Substitutions in a nanobody against a DUF2969 family protein

The surface this nanobody covers on its target, a DUF2969 family protein, consists mainly of the C-terminal helix and a neighboring loop near the N-terminus. All structures and outcomes here are computed, so read every effect on binding as a prediction.

Target sequence: MSKKNKAVEVDIIETDRHKGDQVDLEVKVKKKTIGQIQKKPGQNQVSALMSSGKKRQVKSVDEAIQAIIAEYNLHDL

Starting nanobody: QLQLVESGGGLVQAGGSMRLSCAASRNIDLVAMGWHRQAPGKQRELVAKIVDEVTEYADSVKGRFTISRDNTKNTVYLQMNSLKVEDTAVYYCAAKTVYEPEPYWGQGTQVTVSS

In silico complex, binder last:
């Protein structure tokens, strides 16, 4: 029996620390945080905190989102 | 939504090689792809998994098996070398996306290694 399940959407949520030039975001799947993204003012790189606890420096918020999603998918496989 | 079609299984002599393929019905960018296997009387176990260029292998297959992907064909491969009788199992392709809480699974392909 085949049943279409509703797709899980990824939400990018600004935290209270996300102000001015400071980037502070949570990446969520159905209210579960799967990663965090931070960039301090004056820094060139973006810090991605993976659901595994690993941190990775990347060049952009988009790259951080992709890294977080890829690792989340790999970990759950 | 996502369908997986496995191919390449069969009978092979110990010490031989075999390549499994798994074609996905959609783009596999950011999709984690992998292979699990289940031998008779045993639990299903991870063999290898890949997302982008990141790979992970079970200790029992390291150095003998190689997982790879061709995103232009939405296909993942498992190259199995130096096969042992203990590698005999049904091999299942698996895929994980953020759009589903559970992995997608193929129907499995039998690999039988004879001595």
């Amino acid at each position: 029996m085949s049943k279409k399940n509703k797709a899980v959407e990824v939400d990018i949520i600004e935290t209270d620390r996300h102000k001015g030039d400071q980037v502070d975001l949570e990446v969520k799947v159905k209210k579960k945080t799967i990663g965090q993204i931070q960039k301090k003012p004056g820094q060139n790189q973006v810090s991605a905190l993976m659901s595994s606890g690993k941190k990775r420096q990347v060049k952009s918020v988009d790259e951080a989102i992709q890294a977080i999603i890829a690792e989340y998918n790999l970990h759950d496989l | 939504q996502l369908q997986l079609v496995e191919s390449g299984g069969g009978l092979v002599q110990a010490g031989g090689s075999m390549r499994l393929s798994c074609a996905a019905s959609r783009n596999i960018d950011l999709v984690a792809m992998g292979w699990h296997r289940q031998a008779p009387g045993k639990q299903r176990e991870l063999v290898a998994k890949i997302v982008d260029e990141v790979t992970e292998y079970a200790d029992s297959v390291k150095g003998r098996f190689t997982i790879s992907r061709d995103n232009t064909k939405n296909t993942v491969y498992l190259q199995m070398n130096s096969l042992k009788v203990e590698d005999t199992a049904v091999y299942y392709c698996a895929a994980k996306t953020v759009y589903e809480p559970e992995p997608y699974w193929g129907q499995g392909t039998q690999v039988t290694v004879s001595s």

Numbering is sequential along each chain, not by an antibody scheme. Target residues are marked as such; all others belong to the nanobody. Each variant is made from, and compared with, the best design so far, called the parent sequence.

1. What does isoleucine in place of Thr97, in CDR3, do? Result: Predicted affinity is much lower. Thr97 only grazes target Asn73, and the variant has no reliable bound pose. The larger side chain may not fit beside the helix.

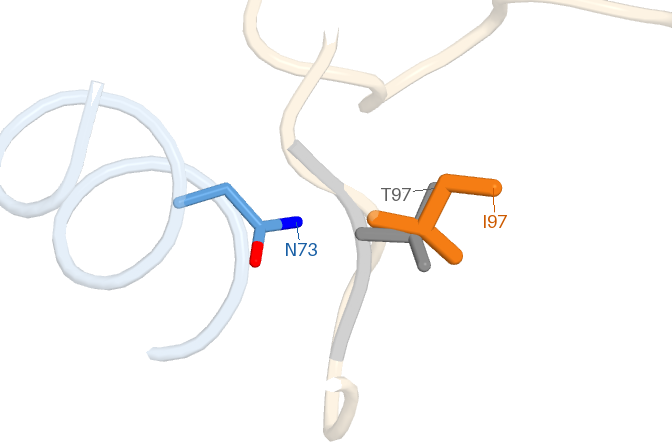
Isoleucine (orange) in place of Thr97 (gray), overlaid on the parent pose beside target Asn73 (blue). In every panel, a dashed line is a polar contact in that particular model; the text counts only contacts that most of the models share.

2. What about threonine in place of Val98 and isoleucine in place of Tyr99, both in CDR3? Result: The variant underperforms in silico. The pose shifts, and position 98 keeps its backbone hydrogen bond to target Asn73 but stops packing against target Val10, Val29 and Tyr72. Position 99 leaves target Ala7, gains target Val10, Ile69 and Tyr72, and pairs backbones with target Val8. Lost nonpolar contact at 98 may outweigh these gains, but neither substitution is isolated.

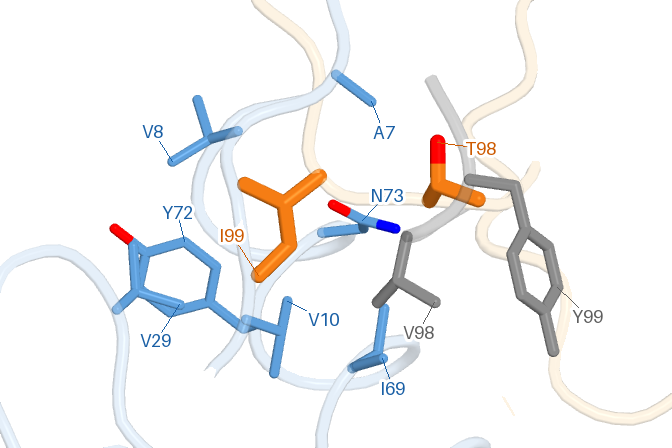
Thr98 and Ile99 near target Val8, Val10, Tyr72 and Asn73, with the parent overlaid on the new pose.

3. How do arginine in place of Leu30 (CDR1) and leucine in place of Val51 (CDR2) fare? Result: Predicted affinity decreases sharply. In the parent sequence, Leu30 rests on target Gln66 and Ile69, and Val51 on target Ala70 and Leu74. The variant cannot be placed with confidence; added charge or bulk at these helix contacts could be responsible.

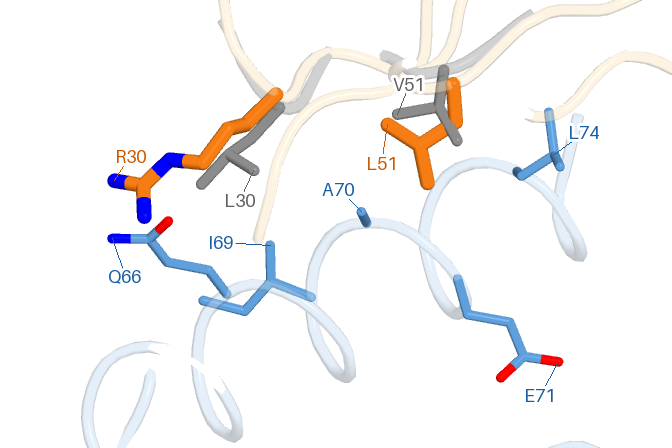
Arg30 and Leu51 on the parent pose, near target Gln66, Ile69, Ala70 and Leu74.

4. What follows from glycine in place of Lys96, in CDR3? Result: The substitution is computed to be unfavorable. Lys96 lies against target Asn73, Asp76 and Leu77. Glycine has no side chain to cover this end of the helix, which may be why no dependable pose emerges.

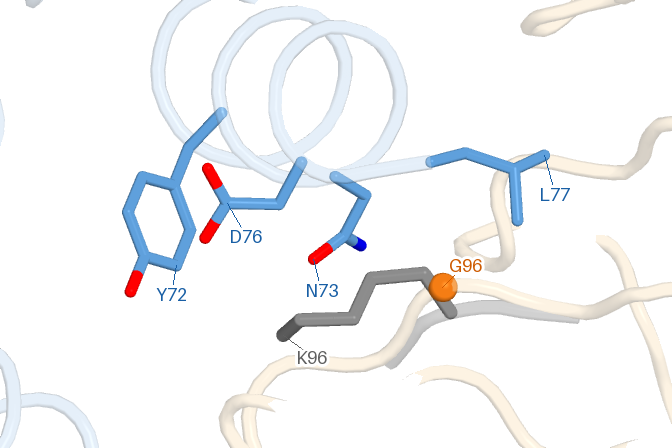
Gly96 on the parent pose, near target Asn73, Asp76 and Leu77.

5. What happens with glutamate in place of Pro101 and aspartate in place of Glu102, in CDR3? Result: Predicted affinity increases, and both substitutions enter the parent sequence. Neither old residue touches the target steadily, whereas both new ones hydrogen-bond to target Asn5 through their backbones. Glu101 also pairs backbones with target Lys6, packs against target Val8 and forms a salt bridge with target Lys30. Replacing proline frees a backbone NH, which may help, though the two effects are not separated. Elsewhere, Lys96 gains a salt bridge with target Asp76.

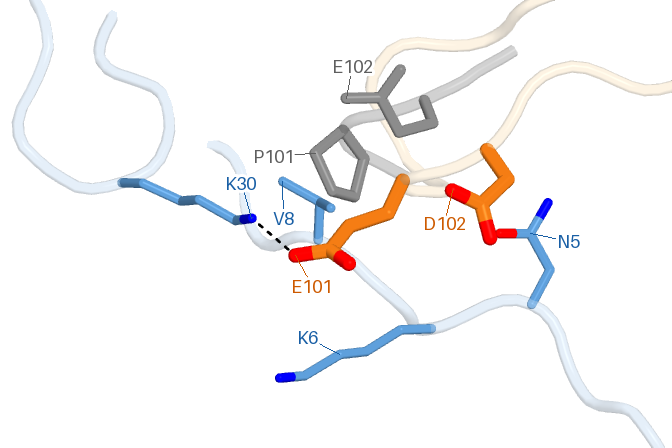
Glu101 and Asp102 with target Asn5, Lys6, Val8 and Lys30.

6. What of methionine in place of Ala32 (CDR1) with asparagine in place of Glu100 (CDR3)? Result: The pair is far inferior by the score. Ala32 sits against target Asn73, Leu74 and Leu77, and Glu100 against target Asn5. No convincing pose is found. Methionine may crowd the helix, or the lost negative charge may matter.

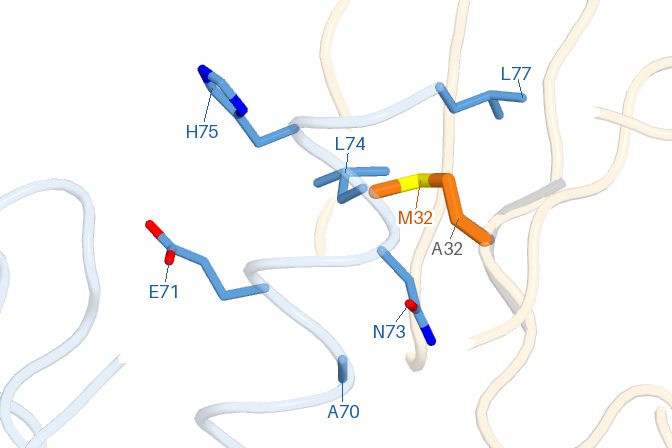
Met32 on the parent pose, near target Asn73, Leu74 and Leu77.

7. How does alanine in place of Thr97 compare? Result: Predicted affinity is higher, and Ala97 is carried forward. A glancing contact with target Asn73 becomes a backbone hydrogen bond. Leu30 gains target Ala70 and Asp52 forms a salt bridge with target Arg56, although Leu30 loses its bond to target Asn73 and Val98 leaves target Val10 and Val29. Together with the isoleucine variant, this suggests that a small side chain lets the backbone approach the helix.

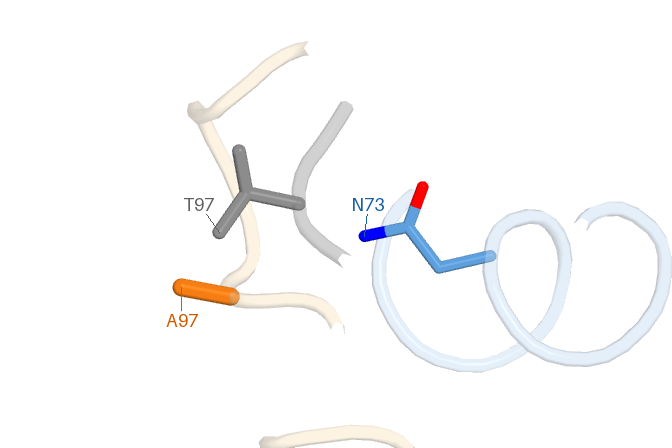
Alanine in place of Thr97 beside target Asn73.

8. What do threonine in place of Ala32 and arginine in place of Glu100 do? Result: The combination is computed to be strongly unfavorable. In the parent sequence, Ala32 meets target Asn73 and Leu74, while Glu100 hydrogen-bonds to target Asn5. The variant's placement is uncertain, and either the extra bulk or the charge reversal could be the cause.

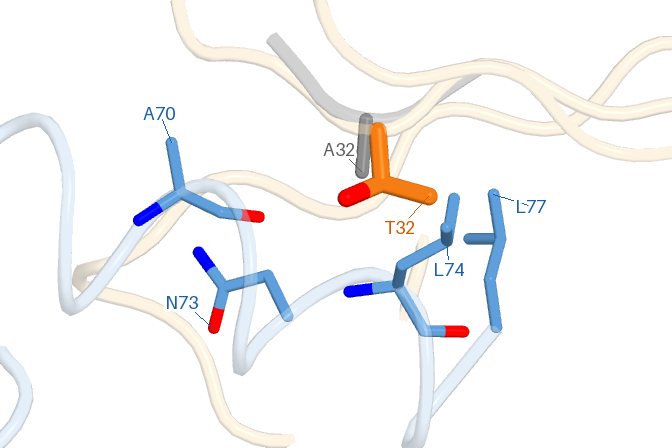
Thr32 on the parent pose, near target Ala70, Asn73, Leu74 and Leu77.

9. What about isoleucine in place of Asp52, in CDR2? Result: This variant outperforms the parent sequence in silico and replaces it. The salt bridge with target Arg56 gives way to packing against target Ala67. Val51 and Val54 now reach target Glu71, and Lys49 hydrogen-bonds to the backbone of target Leu77. Broader coverage of the helix plausibly outweighs an ion pair that must compete with water.

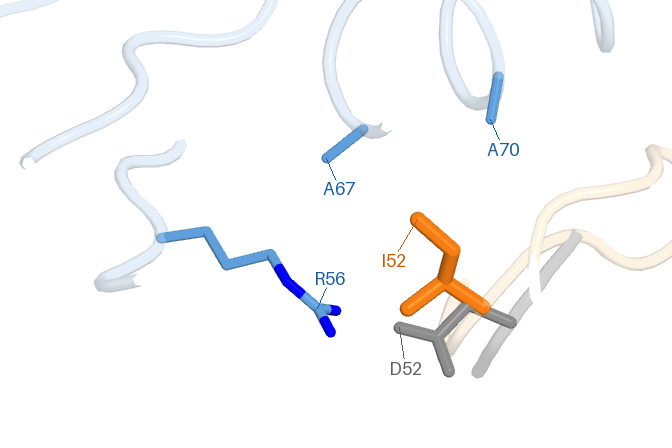
Isoleucine in place of Asp52, with target Arg56, Ala67 and Ala70.

10. What is the effect of lysine in place of Glu100? Result: Predicted affinity is far lower. Lysine still touches target Asn5 but lacks glutamate's hydrogen bond to it, and Leu30, Lys49 and Val54 each lose a contact. An acceptor may be needed here, and a positive charge may suit the target's lysine-rich N-terminus poorly.

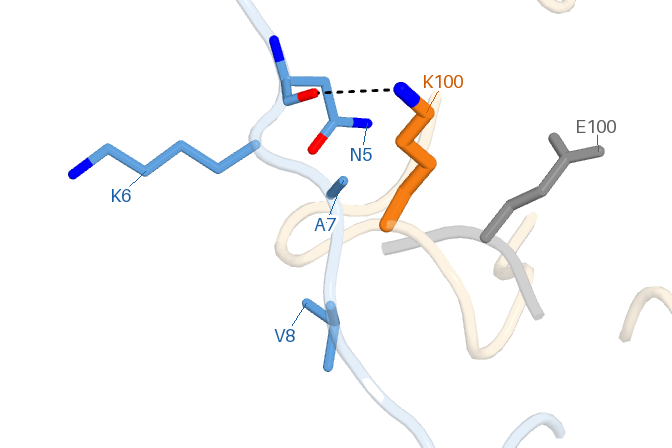
Lysine in place of Glu100, with target Asn5, Lys6, Ala7 and Val8.

11. How do valine in place of Ile50 (CDR2) and threonine in place of Val98 fare? Result: They underperform by a wide margin in silico. Ile50 only brushes target Leu74, whereas Val98 now lies on target Gln66, Ile69 and Ala70. The variant has no reliable pose. A hydroxyl in that largely nonpolar contact is a possible cause, but Val50 may contribute.

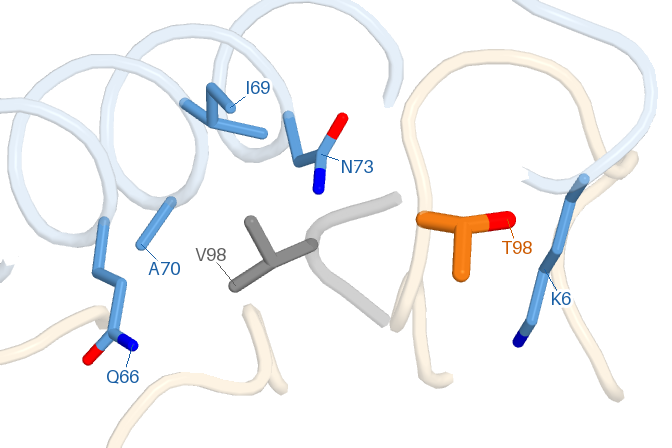
Threonine in place of Val98, with target Gln66, Ile69, Ala70 and Asn73.

12. What happens with aspartate in place of Val51 and alanine in place of Val98? Result: Predicted affinity decreases greatly. Both valines press on the helix, Val51 at target Ala70, Glu71 and Leu74, and no clear binding mode remains without them. Aspartate may repel target Glu71, while alanine offers less surface for packing.

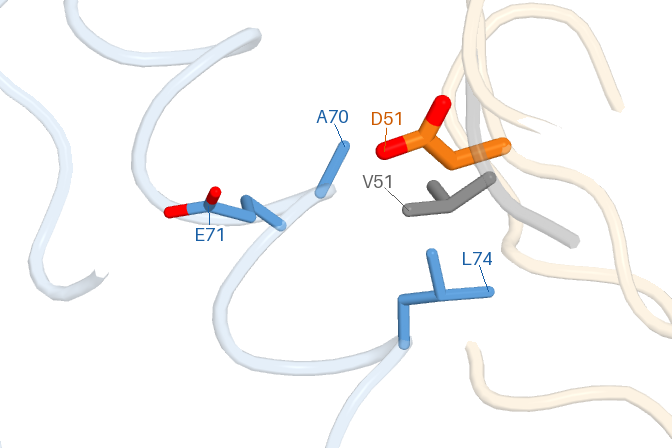
Aspartate in place of Val51, with target Ala70, Glu71 and Leu74.

13. And phenylalanine in place of Val51? Result: By the score, it is far inferior. The ring touches the same target residues as valine, but Leu30 loses target Ala70, Ile52 loses target Ala67, and Lys49 loses its hydrogen bond to target Leu77. Its bulk probably holds neighboring residues off the helix.

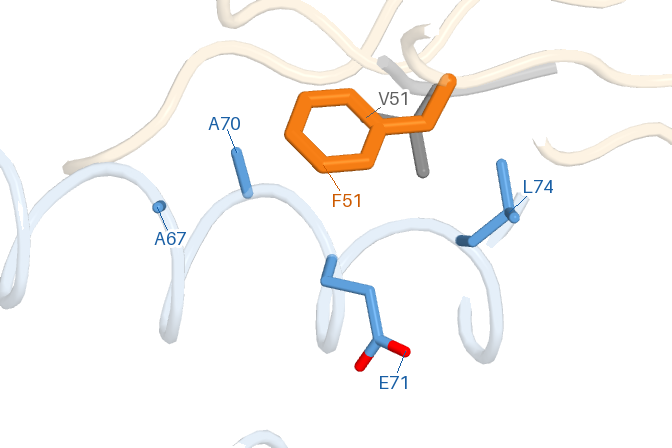
Phenylalanine in place of Val51, with target Ala67, Ala70, Glu71 and Leu74.

14. What does glutamate in place of Asp102 do? Result: Predicted affinity is essentially unchanged, and Asp102 stays. Both residues bond to target Asn5 through the backbone, so side-chain length seems unimportant. This reversal points to Glu101 as the main source of the gain in variant 5.

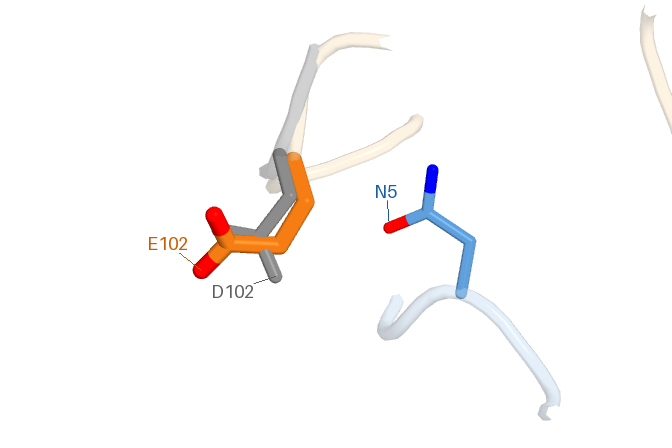
Glutamate in place of Asp102 beside target Asn5.

15. How does isoleucine in place of Gly34, in CDR1, compare? Result: It is computed to be highly unfavorable. Isoleucine packs against target Leu77, which glycine hardly reaches. However, Lys49 loses both its packing and its hydrogen bond there, and Lys96 stops packing against target Asp76. The new contact appears to displace more useful ones.

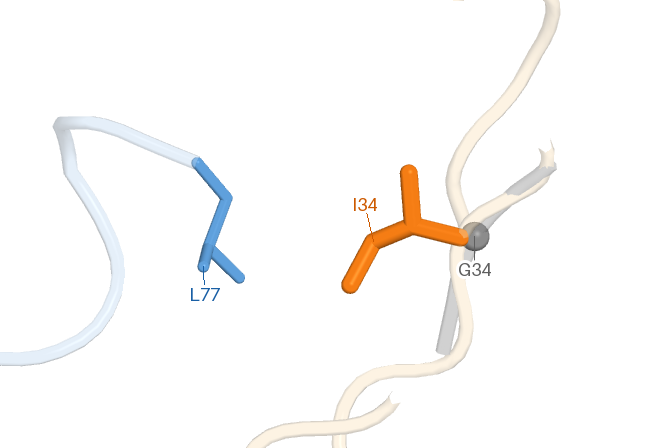
Ile34 beside target Leu77, with the parent overlaid on the new pose.

16. What does glycine in place of Lys96 do in the current parent sequence? Result: Predicted affinity is much lower. Besides packing, Lys96 now makes a hydrogen bond to target Asn73 and a salt bridge with target Asp76. Glycine again gives no dependable pose, and losing these added bonds may explain why the penalty exceeds that in variant 4.

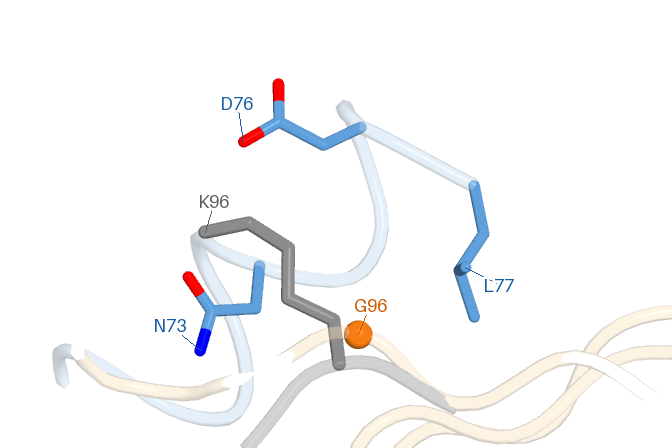
Gly96 overlaid on the parent pose, with target Asn73, Asp76 and Leu77.

17. What about serine in place of Tyr104, in CDR3? Result: Predicted affinity decreases. Tyrosine hydrogen-bonds to target Asn5, whereas serine makes no lasting contact, presumably because its hydroxyl cannot reach. Glu100 also loses its hold on target Asn5.

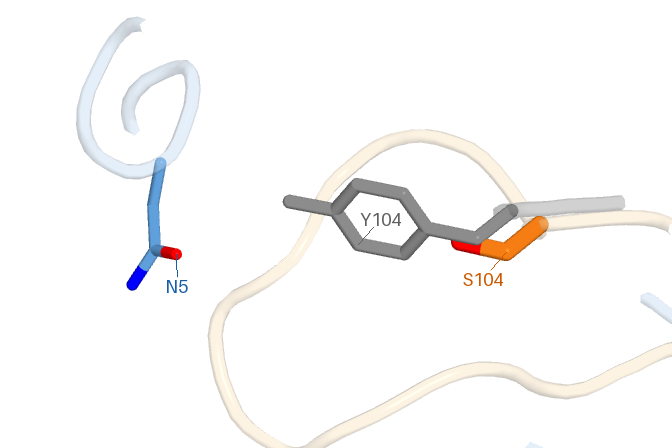
Serine in place of Tyr104 beside target Asn5.

18. What follows from proline in place of Leu30? Result: The variant is inferior by the score. Proline keeps the contact with target Gln66 but not with target Ala70. Ala32 leaves target Asn73, and Lys49 moves a hydrogen bond from the backbone of target Leu74 to that of target His75. The short, rigid ring may alter how CDR1 sits on the helix.

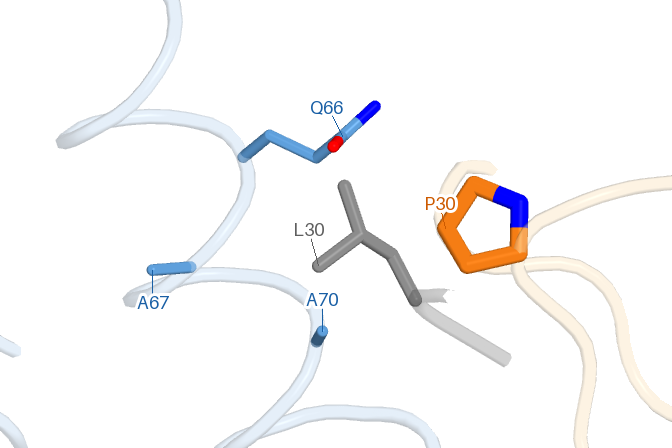
Proline in place of Leu30, with target Gln66, Ala67 and Ala70.

The best design overall carries Ile52, Ala97, Glu101 and Asp102. Its predicted affinity is far higher than that of the starting nanobody, and its interface is modeled with confidence.

Final sequence: QLQLVESGGGLVQAGGSMRLSCAASRNIDLVAMGWHRQAPGKQRELVAKIVIEVTEYADSVKGRFTISRDNTKNTVYLQMNSLKVEDTAVYYCAAKAVYEEDPYWGQGTQVTVSS

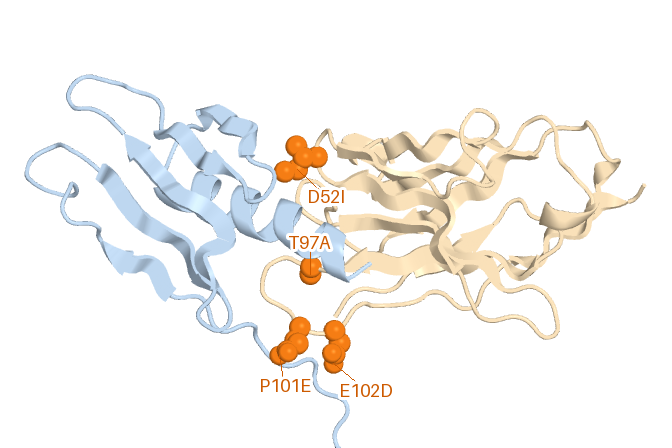
The final complex, with the target pale blue, the nanobody pale orange and the substituted side chains as orange spheres.

Along the target helix, the predictions favor aliphatic side chains of modest size: Leu30, Val51, Ile52 and Val98. They favor small residues close by, at Ala97, Gly34 and possibly Ala32, although positions 32 and 98 are changed only in pairs. At the end of the helix they favor long, positive side chains, with Lys96 pairing with target Asp76. Lys49, never substituted, bonds to the backbone of target Leu74 and Leu77.

At the target's N-terminal loop, the predictions favor acidic residues and hydrogen bonding: Glu100 and the long-reaching Tyr104 for target Asn5, and Glu101 for target Lys6 and Lys30. Either acid serves at 102. They argue against bulk at 34, 51 or 97, positive charge at 100, proline at 30 or 101, and cutting back the side chain of Lys96 or Tyr104.